A phenylalanine, unusually greasy for its polar neighbors, sits in a short loop between two strands of SAP18, a histone deacetylase complex subunit from Drosophila melanogaster. SAP18 is the target here, and the binder is a nanobody.

Target sequence: MANVESMIVEEKTQVKQIDREKTCPMLLRVFCSTGRHHSVSEYMFGNVPTNELQIYTWQDATLHELTSLVRDVNPDTRKKGTYFDFAVVYPNFRSNHFQMREIGVTCTGQKGIDDNKTLAQAKFSIGDFLDISITPPNRLPPTARRQRPY

Starting nanobody: QVQLVESGGALVQPGGSLRLSCAASGFTVSTNPMSWYRQAPGKEREWVAAIRPTGGTTSYEDSVKGRFTISRDDARNTVYLQMNSLKPEDTAVYYCARMYQSGGGFNNYWGQGTQVTVSS

Predicted structure:
Amino acid sequence: MANVESMIVEEKTQVKQIDREKTCPMLLRVFCSTGRHHSVSEYMFGNVPTNELQIYTWQDATLHELTSLVRDVNPDTRKKGTYFDFAVVYPNFRSNHFQMREIGVTCTGQKGIDDNKTLAQAKFSIGDFLDISITPPNRLPPTARRQRPY
Amino acid sequence: QVQLVESGGALVQPGGSLRLSCAASGFTVSTNPMSWYRQAPGKEREWVAAIRPTGGTTSYEDSVKGRFTISRDDARNTVYLQMNSLKPEDTAVYYCARMYQSGGGFNNYWGQGTQVTVSS
């Protein structure tokens, strides 16, 4: 079935991009955790974190689009004020181990500067993983909180 | 089946240039992270350069930056390493490598290697 994801791509008068009808999607291997990113050590010795989410998408997918896909499969992340902190887990060819770099943040119910950042702009590449730290909204004053958000 | 065949290794004088080729079959170089490694006699294999599928982003070991250039020709399914200003310490067997994920780890398929000797 040749259909384009119902993604909202408003500001793209920019040419260059991916024709989704003519390009095979790539596999995104996604690992979510509450309140923190997984440790890089969880990606060592032939391992990955548990609860892998597999998303087939394209390099022009935005962090906003990816946030929506995660919310579709994880209802606990749908609350307004939930933060999604995106990181790419990528190879360090010198050490033959993975490393992690943060690429942006989105928040449910709020527009953010990173919403329209694409996987291409984040330099995501096939063979990388996506690690997402999901922080639910917090009703306590920040100074009173020293545990992970609920 | 996956094959990587390196070629272009030769004996060259210091300051000279060589271009190594890595012909790939059984997979597409444009959609796989590709790299070059080298191994001198009695030393461990060390990473030299990599080219990533998306946007063709390249990276290099510090000792070869500015002298070596990795590239690929998607139509020929081939990866290249252009080596300029060669030094005796660049003498090694050079291996083309394809990164793949197996069980969530980082692994490489290796070619047979091609000998580069830099000697006055």

All structures and binding changes below are computed predictions, not measurements. Numbering is sequential along each chain and follows no antibody scheme. Each variant is built on the incumbent, the best design so far.

Variant 1 combines A50D in CDR2 with F106Q in CDR3. The starting nanobody has no reliable pose, so none of its residues has assignable contacts. The pair is predicted to be neutral for binding, and the added polarity leaves the pose unresolved.

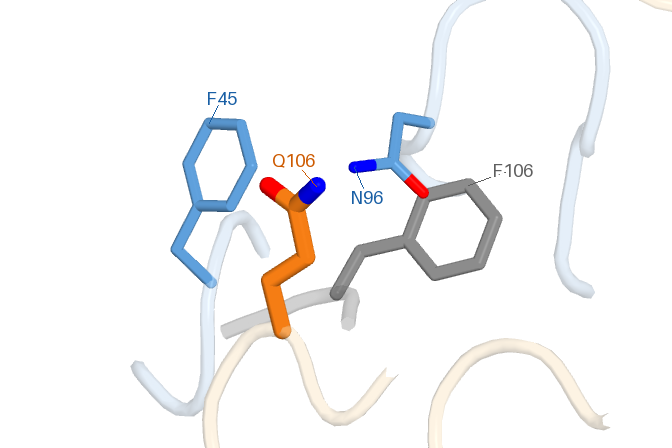
F106Q is shown with target Phe45 and Asn96, the old side chain in gray, the new one in orange and target residues in blue. Throughout, dashed lines are the polar contacts of just the one model drawn; a bond that most other predictions lack is treated as absent in the text.

Variant 2 makes R52T and P53Y, removing a charge and a proline from CDR2. In the model, these seem inconsequential for binding. The nanobody still finds no definite site.

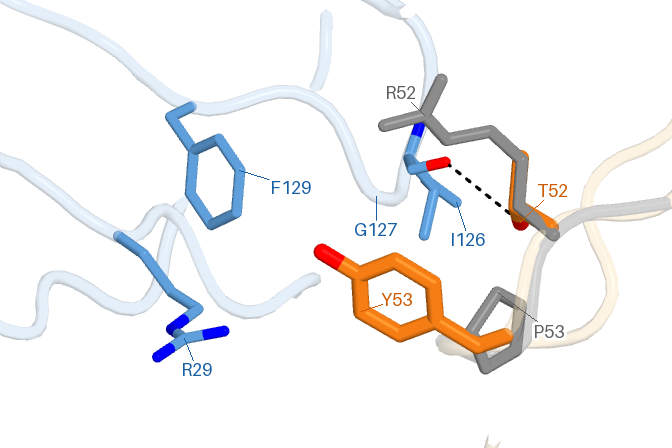
R52T and P53Y are shown with target Arg29, Ile126, Gly127 and Phe129.

Variant 3 puts an aromatic ring into CDR3 with G105Y. The modelled complex stays as poor as before, with no trustworthy contacts.

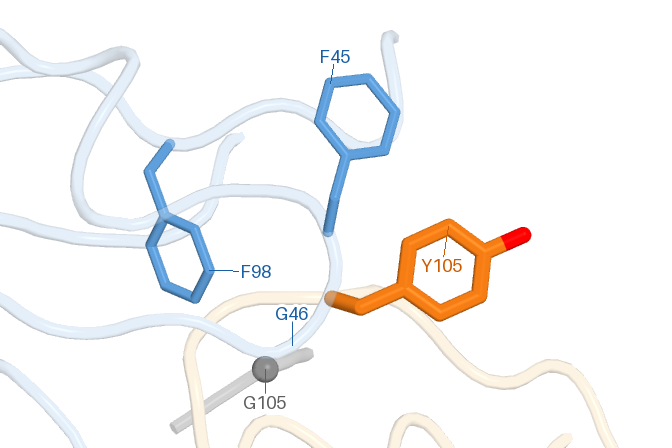
G105Y is shown with target Phe45, Gly46 and Phe98.

Variant 4 pairs T31D in CDR1 with G103S in CDR3. Compared with the incumbent, these small polar substitutions are predicted to leave affinity just as low.

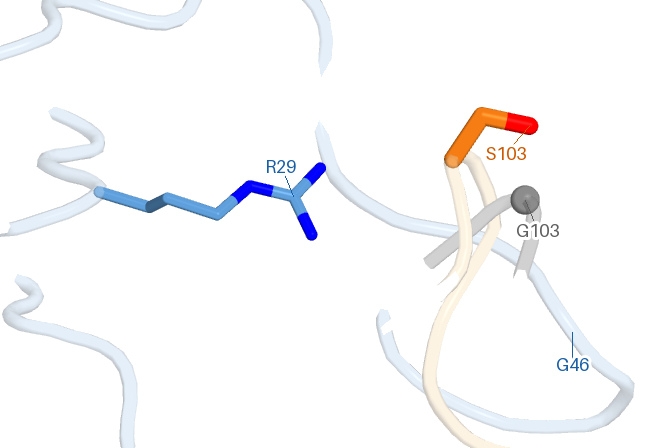
G103S is shown with target Arg29 and Gly46.

Variant 5 adds bulk and a positive charge to CDR3 through M99W and G105R. The combination is computed to be neutral for binding, and placement remains uncertain.

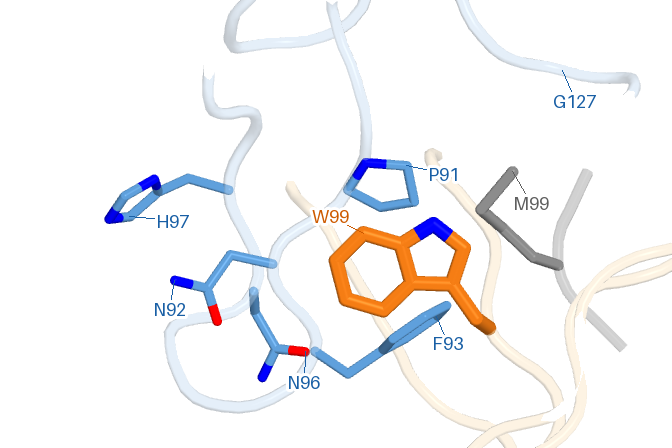
M99W is shown with target Pro91, Phe93, Asn96 and His97.

Variant 6 enlarges a CDR2 residue with A50W and shortens a CDR3 residue with Q101S. Placed in the incumbent, they appear to make no difference to predicted binding.

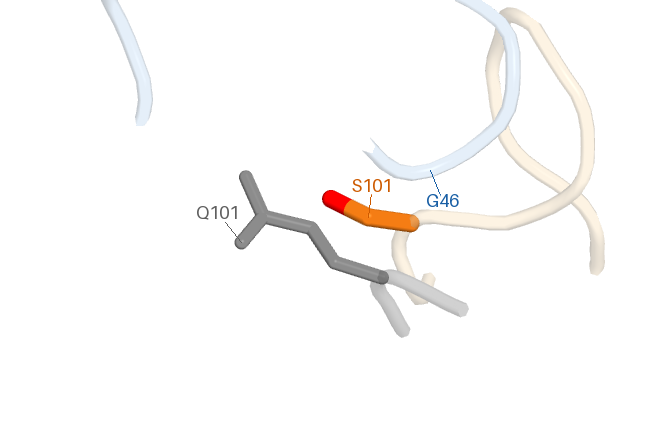
Q101S is shown with target Gly46.

Variant 7 introduces two aromatics, T31F in CDR1 and R52W in CDR2. With them, the predicted complex remains equally weak and ill-defined.

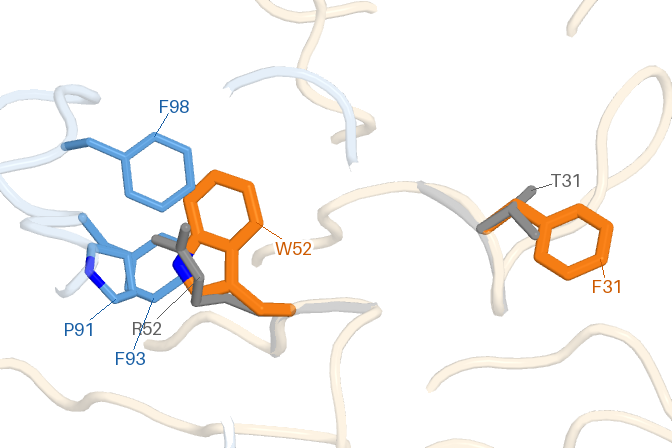
R52W and T31F are shown with target Pro91, Phe93 and Phe98.

Variant 8 joins T54L in CDR2 to G105Y in CDR3. Affinity is expected to stay equally poor. No dependable pose emerges, and the starting design is still the incumbent.

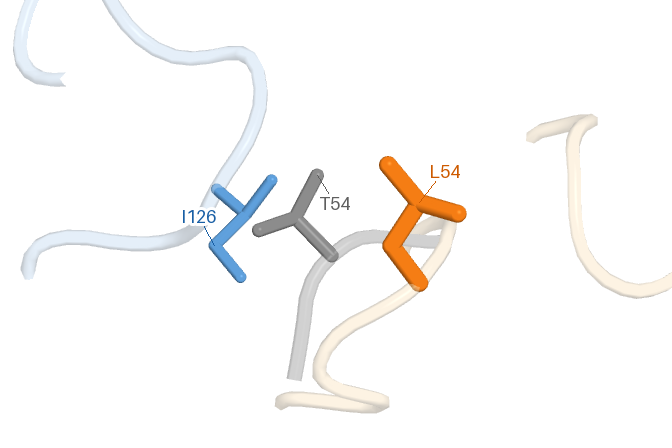
T54L is shown with target Ile126.

Variant 9 combines G55F in CDR2 with M99W in CDR3. The pair is predicted to be strongly favorable for binding, and this variant becomes the incumbent. A defined pose appears, with binder Trp99 against target Pro91, Phe93, Asn96, His97 and Phe98, and binder Phe55 against target Ala120 and Lys123. A broad indole plausibly suits the ring-rich first patch, while the phenyl ring can cover an alanine and the aliphatic part of a lysine. Neither mutation earns the credit alone: G55F is untested by itself, and M99W brings no gain alongside G105R. Both anchors may be needed, or that arginine may have interfered.

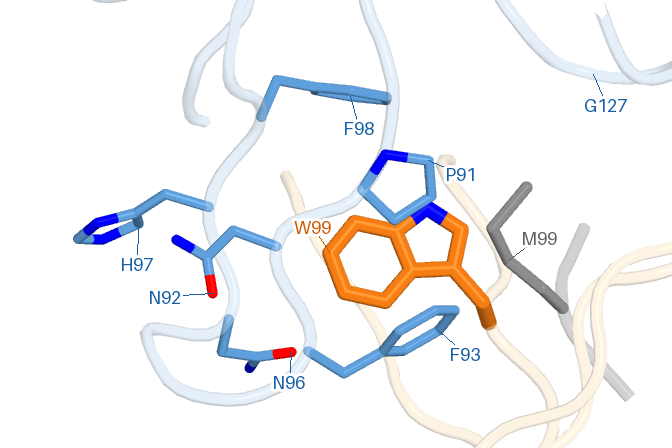
M99W is shown with target Pro91, Phe93, Asn96, His97 and Phe98.

Variant 10 makes P33F in CDR1 and G104L in CDR3. Binder Pro33 rests on target Phe93, while Gly104 grazes target Gly46. The mutations seem highly unfavorable to modelled binding and are dropped. The pose is no longer reliable. Crowding at Phe93 or lost glycine flexibility could be responsible, and this variant cannot separate the two.

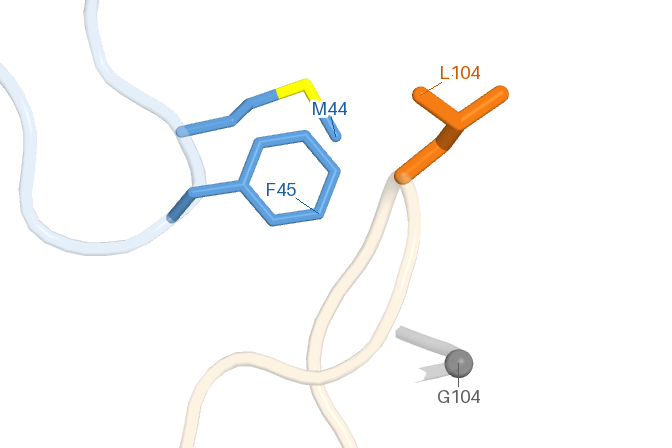
G104L is shown with target Met44 and Phe45.

Variant 11 carries R52Y in CDR2 and F106L in CDR3. Binder Arg52 lies against target Tyr90 and Phe93 and forms a salt bridge with Asp128, though it also approaches the like charge of target Arg101. Binder Phe106 leans on target Asn96. Owing to these mutations, the predicted complex weakens sharply, and the incumbent stands. No clear pose survives. Losing the salt bridge is a plausible cause, since tyrosine cannot supply the charge, but F106L may contribute.

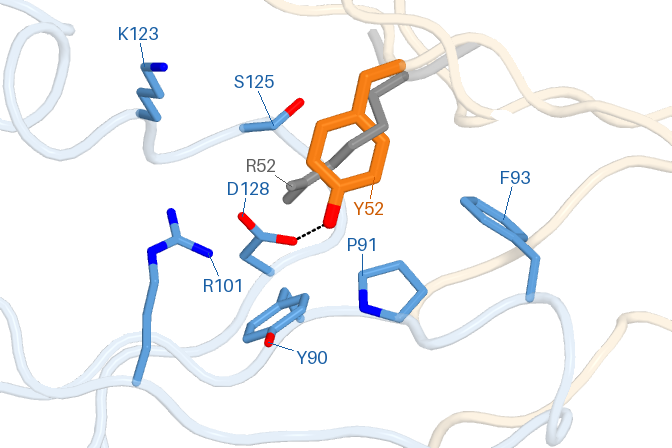
R52Y is shown with target Tyr90, Phe93, Arg101 and Asp128.

Variant 12 makes G103H and G104F, replacing two CDR3 glycines that only brush target Gly46. Compared with the incumbent, the pair is predicted to reduce affinity, and it is not kept. His103 hydrogen bonds to the backbone of target Phe45, while Phe104 finds no steady partner. Binder Arg52 gains packing and a hydrogen bond with target Ser125 and escapes target Arg101, and binder Gln101 meets Phe45. However, binder Thr54 and Phe55 lose their packing on target Ser125 and Lys123, respectively. Those losses, or strain in a loop deprived of two glycines, may outweigh the new bonds.

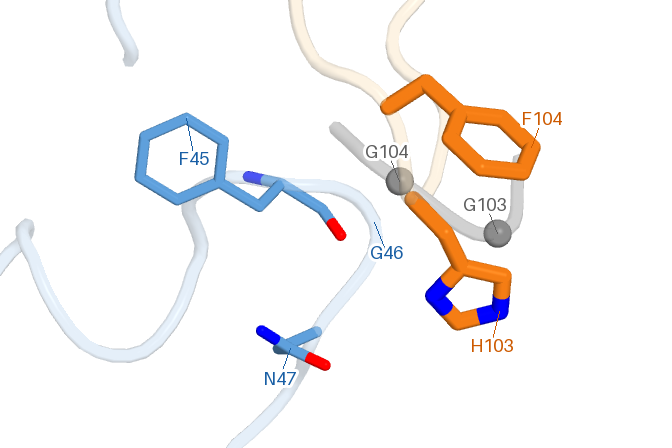
G103H and G104F are shown with target Phe45, Gly46 and Asn47.

Variant 13 makes T31D in CDR1, where the threonine lightly touches target Ile126. The mutation is predicted to be roughly neutral for binding and is not carried forward. The aspartate keeps the same marginal contact. Elsewhere, binder Phe55 reaches target Glu11, and Gly104 gains backbone hydrogen bonds with target Asn47 and Val48. In exchange, binder Arg52 leaves target Tyr90, and Pro53 loses its backbone hydrogen bond to target Ser125. Position 31 is probably peripheral enough to tolerate a charge.

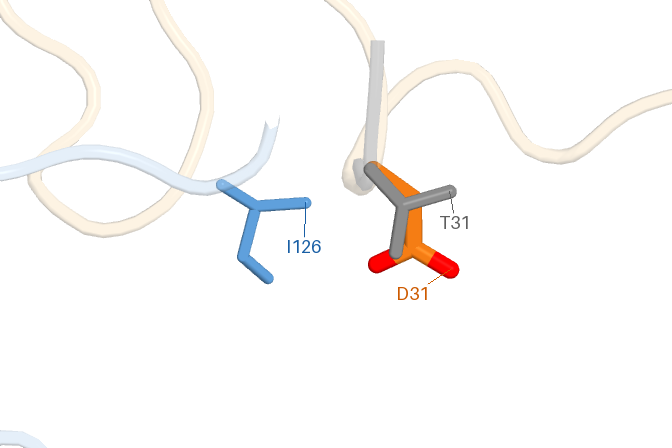
T31D is shown with target Ile126.

Variant 14 makes P33S, replacing the CDR1 proline that rests on target Phe93. Placed in the incumbent, it seems highly favorable to predicted binding, and it is adopted. Serine sits against the same ring, so the contacts do not explain the gain. A small residue free of proline's backbone constraint may let the loop settle more comfortably, which would also fit the poor result of the variant with phenylalanine here.

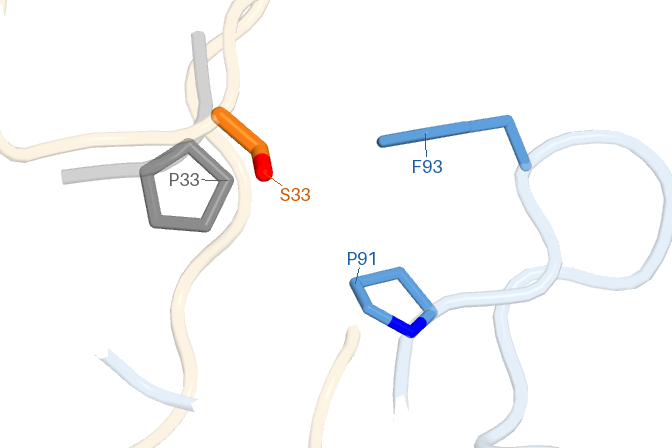
P33S is shown with target Pro91 and Phe93.

Variant 15 makes A50L in CDR2, where the alanine also contacts target Phe93. Owing to this single mutation, the modelled complex weakens greatly, and alanine stays. The pose becomes uncertain, probably because leucine takes up room that the target's ring needs. The earlier aspartate and tryptophan here say little, since their parent had no pose to lose.

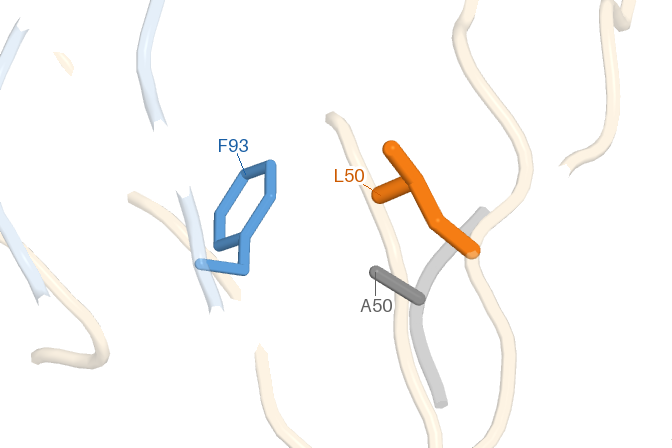
A50L is shown with target Phe93.

Variant 16 pairs G103S and F106Q in CDR3. Binder Gly103 skims target Phe45 and Gly46, and Phe106 lies against target Asn96. Compared with the incumbent, the pair is predicted to enhance affinity, and both mutations are kept. Ser103 retains the glancing contacts, and Gln106 only just reaches Asn96. Binder Asn108 now hydrogen bonds to Asn96, while binder Gln101 loses contact with target Gly127. More polar surroundings may suit the Asn96 amide, although neither mutation is isolated. Each appeared earlier without benefit, suggesting that such refinements matter only once a pose exists.

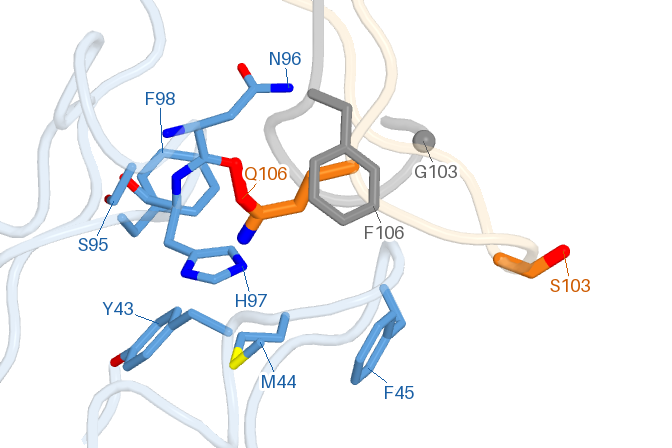
F106Q and G103S are shown with target Phe45, Asn96, His97 and Phe98.

Variant 16 is the best design overall. It carries P33S, G55F, M99W, G103S and F106Q, and it is predicted to bind far better than the start, through a confidently modelled interface.

Final nanobody: QVQLVESGGALVQPGGSLRLSCAASGFTVSTNSMSWYRQAPGKEREWVAAIRPTFGTTSYEDSVKGRFTISRDDARNTVYLQMNSLKPEDTAVYYCARWYQSSGGQNNYWGQGTQVTVSS

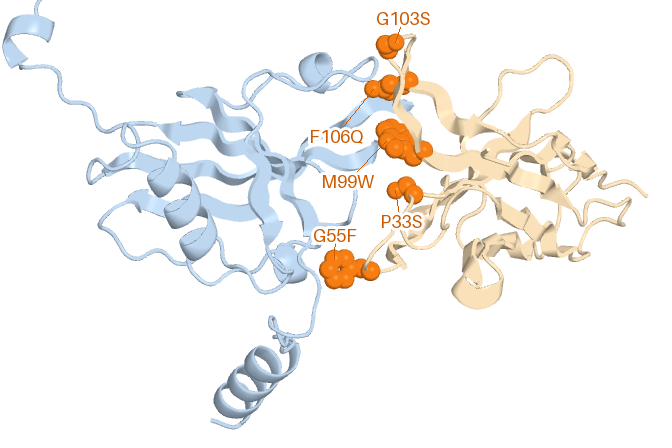
The final complex is shown with the target in pale blue, the binder in pale orange and side chains that differ from the start as orange spheres.

The predictions favor a binder that surrounds target Phe93 while leaving it room. Small side chains at binder positions 33 and 50, serine and alanine, meet the ring alongside Trp47, Arg52 and Trp99. The framework adds a hydrogen bond from Tyr37 to the Phe93 backbone and a salt bridge from Glu61 to target Arg94. Large aromatics are favored jointly at binder positions 99 and 55, one on the patch from target Pro91 to Phe98, the other on target Ala120 and Lys123.

Around this core, the models favor a positive residue at binder position 52, facing target Asp128. Hydrogen bonds complete the rim, from binder Pro53 and Thr54 to target Ser125 and Ile126, and from binder Ser102 and Asn108 to target Gly46 and Asn96. Polar residues at binder positions 103 and 106 are favored as a pair. The clearest thing to avoid is bulk at position 50. Bulk at 33 or 104 and loss of Arg52 also look unfavorable, though that evidence comes only from paired mutations.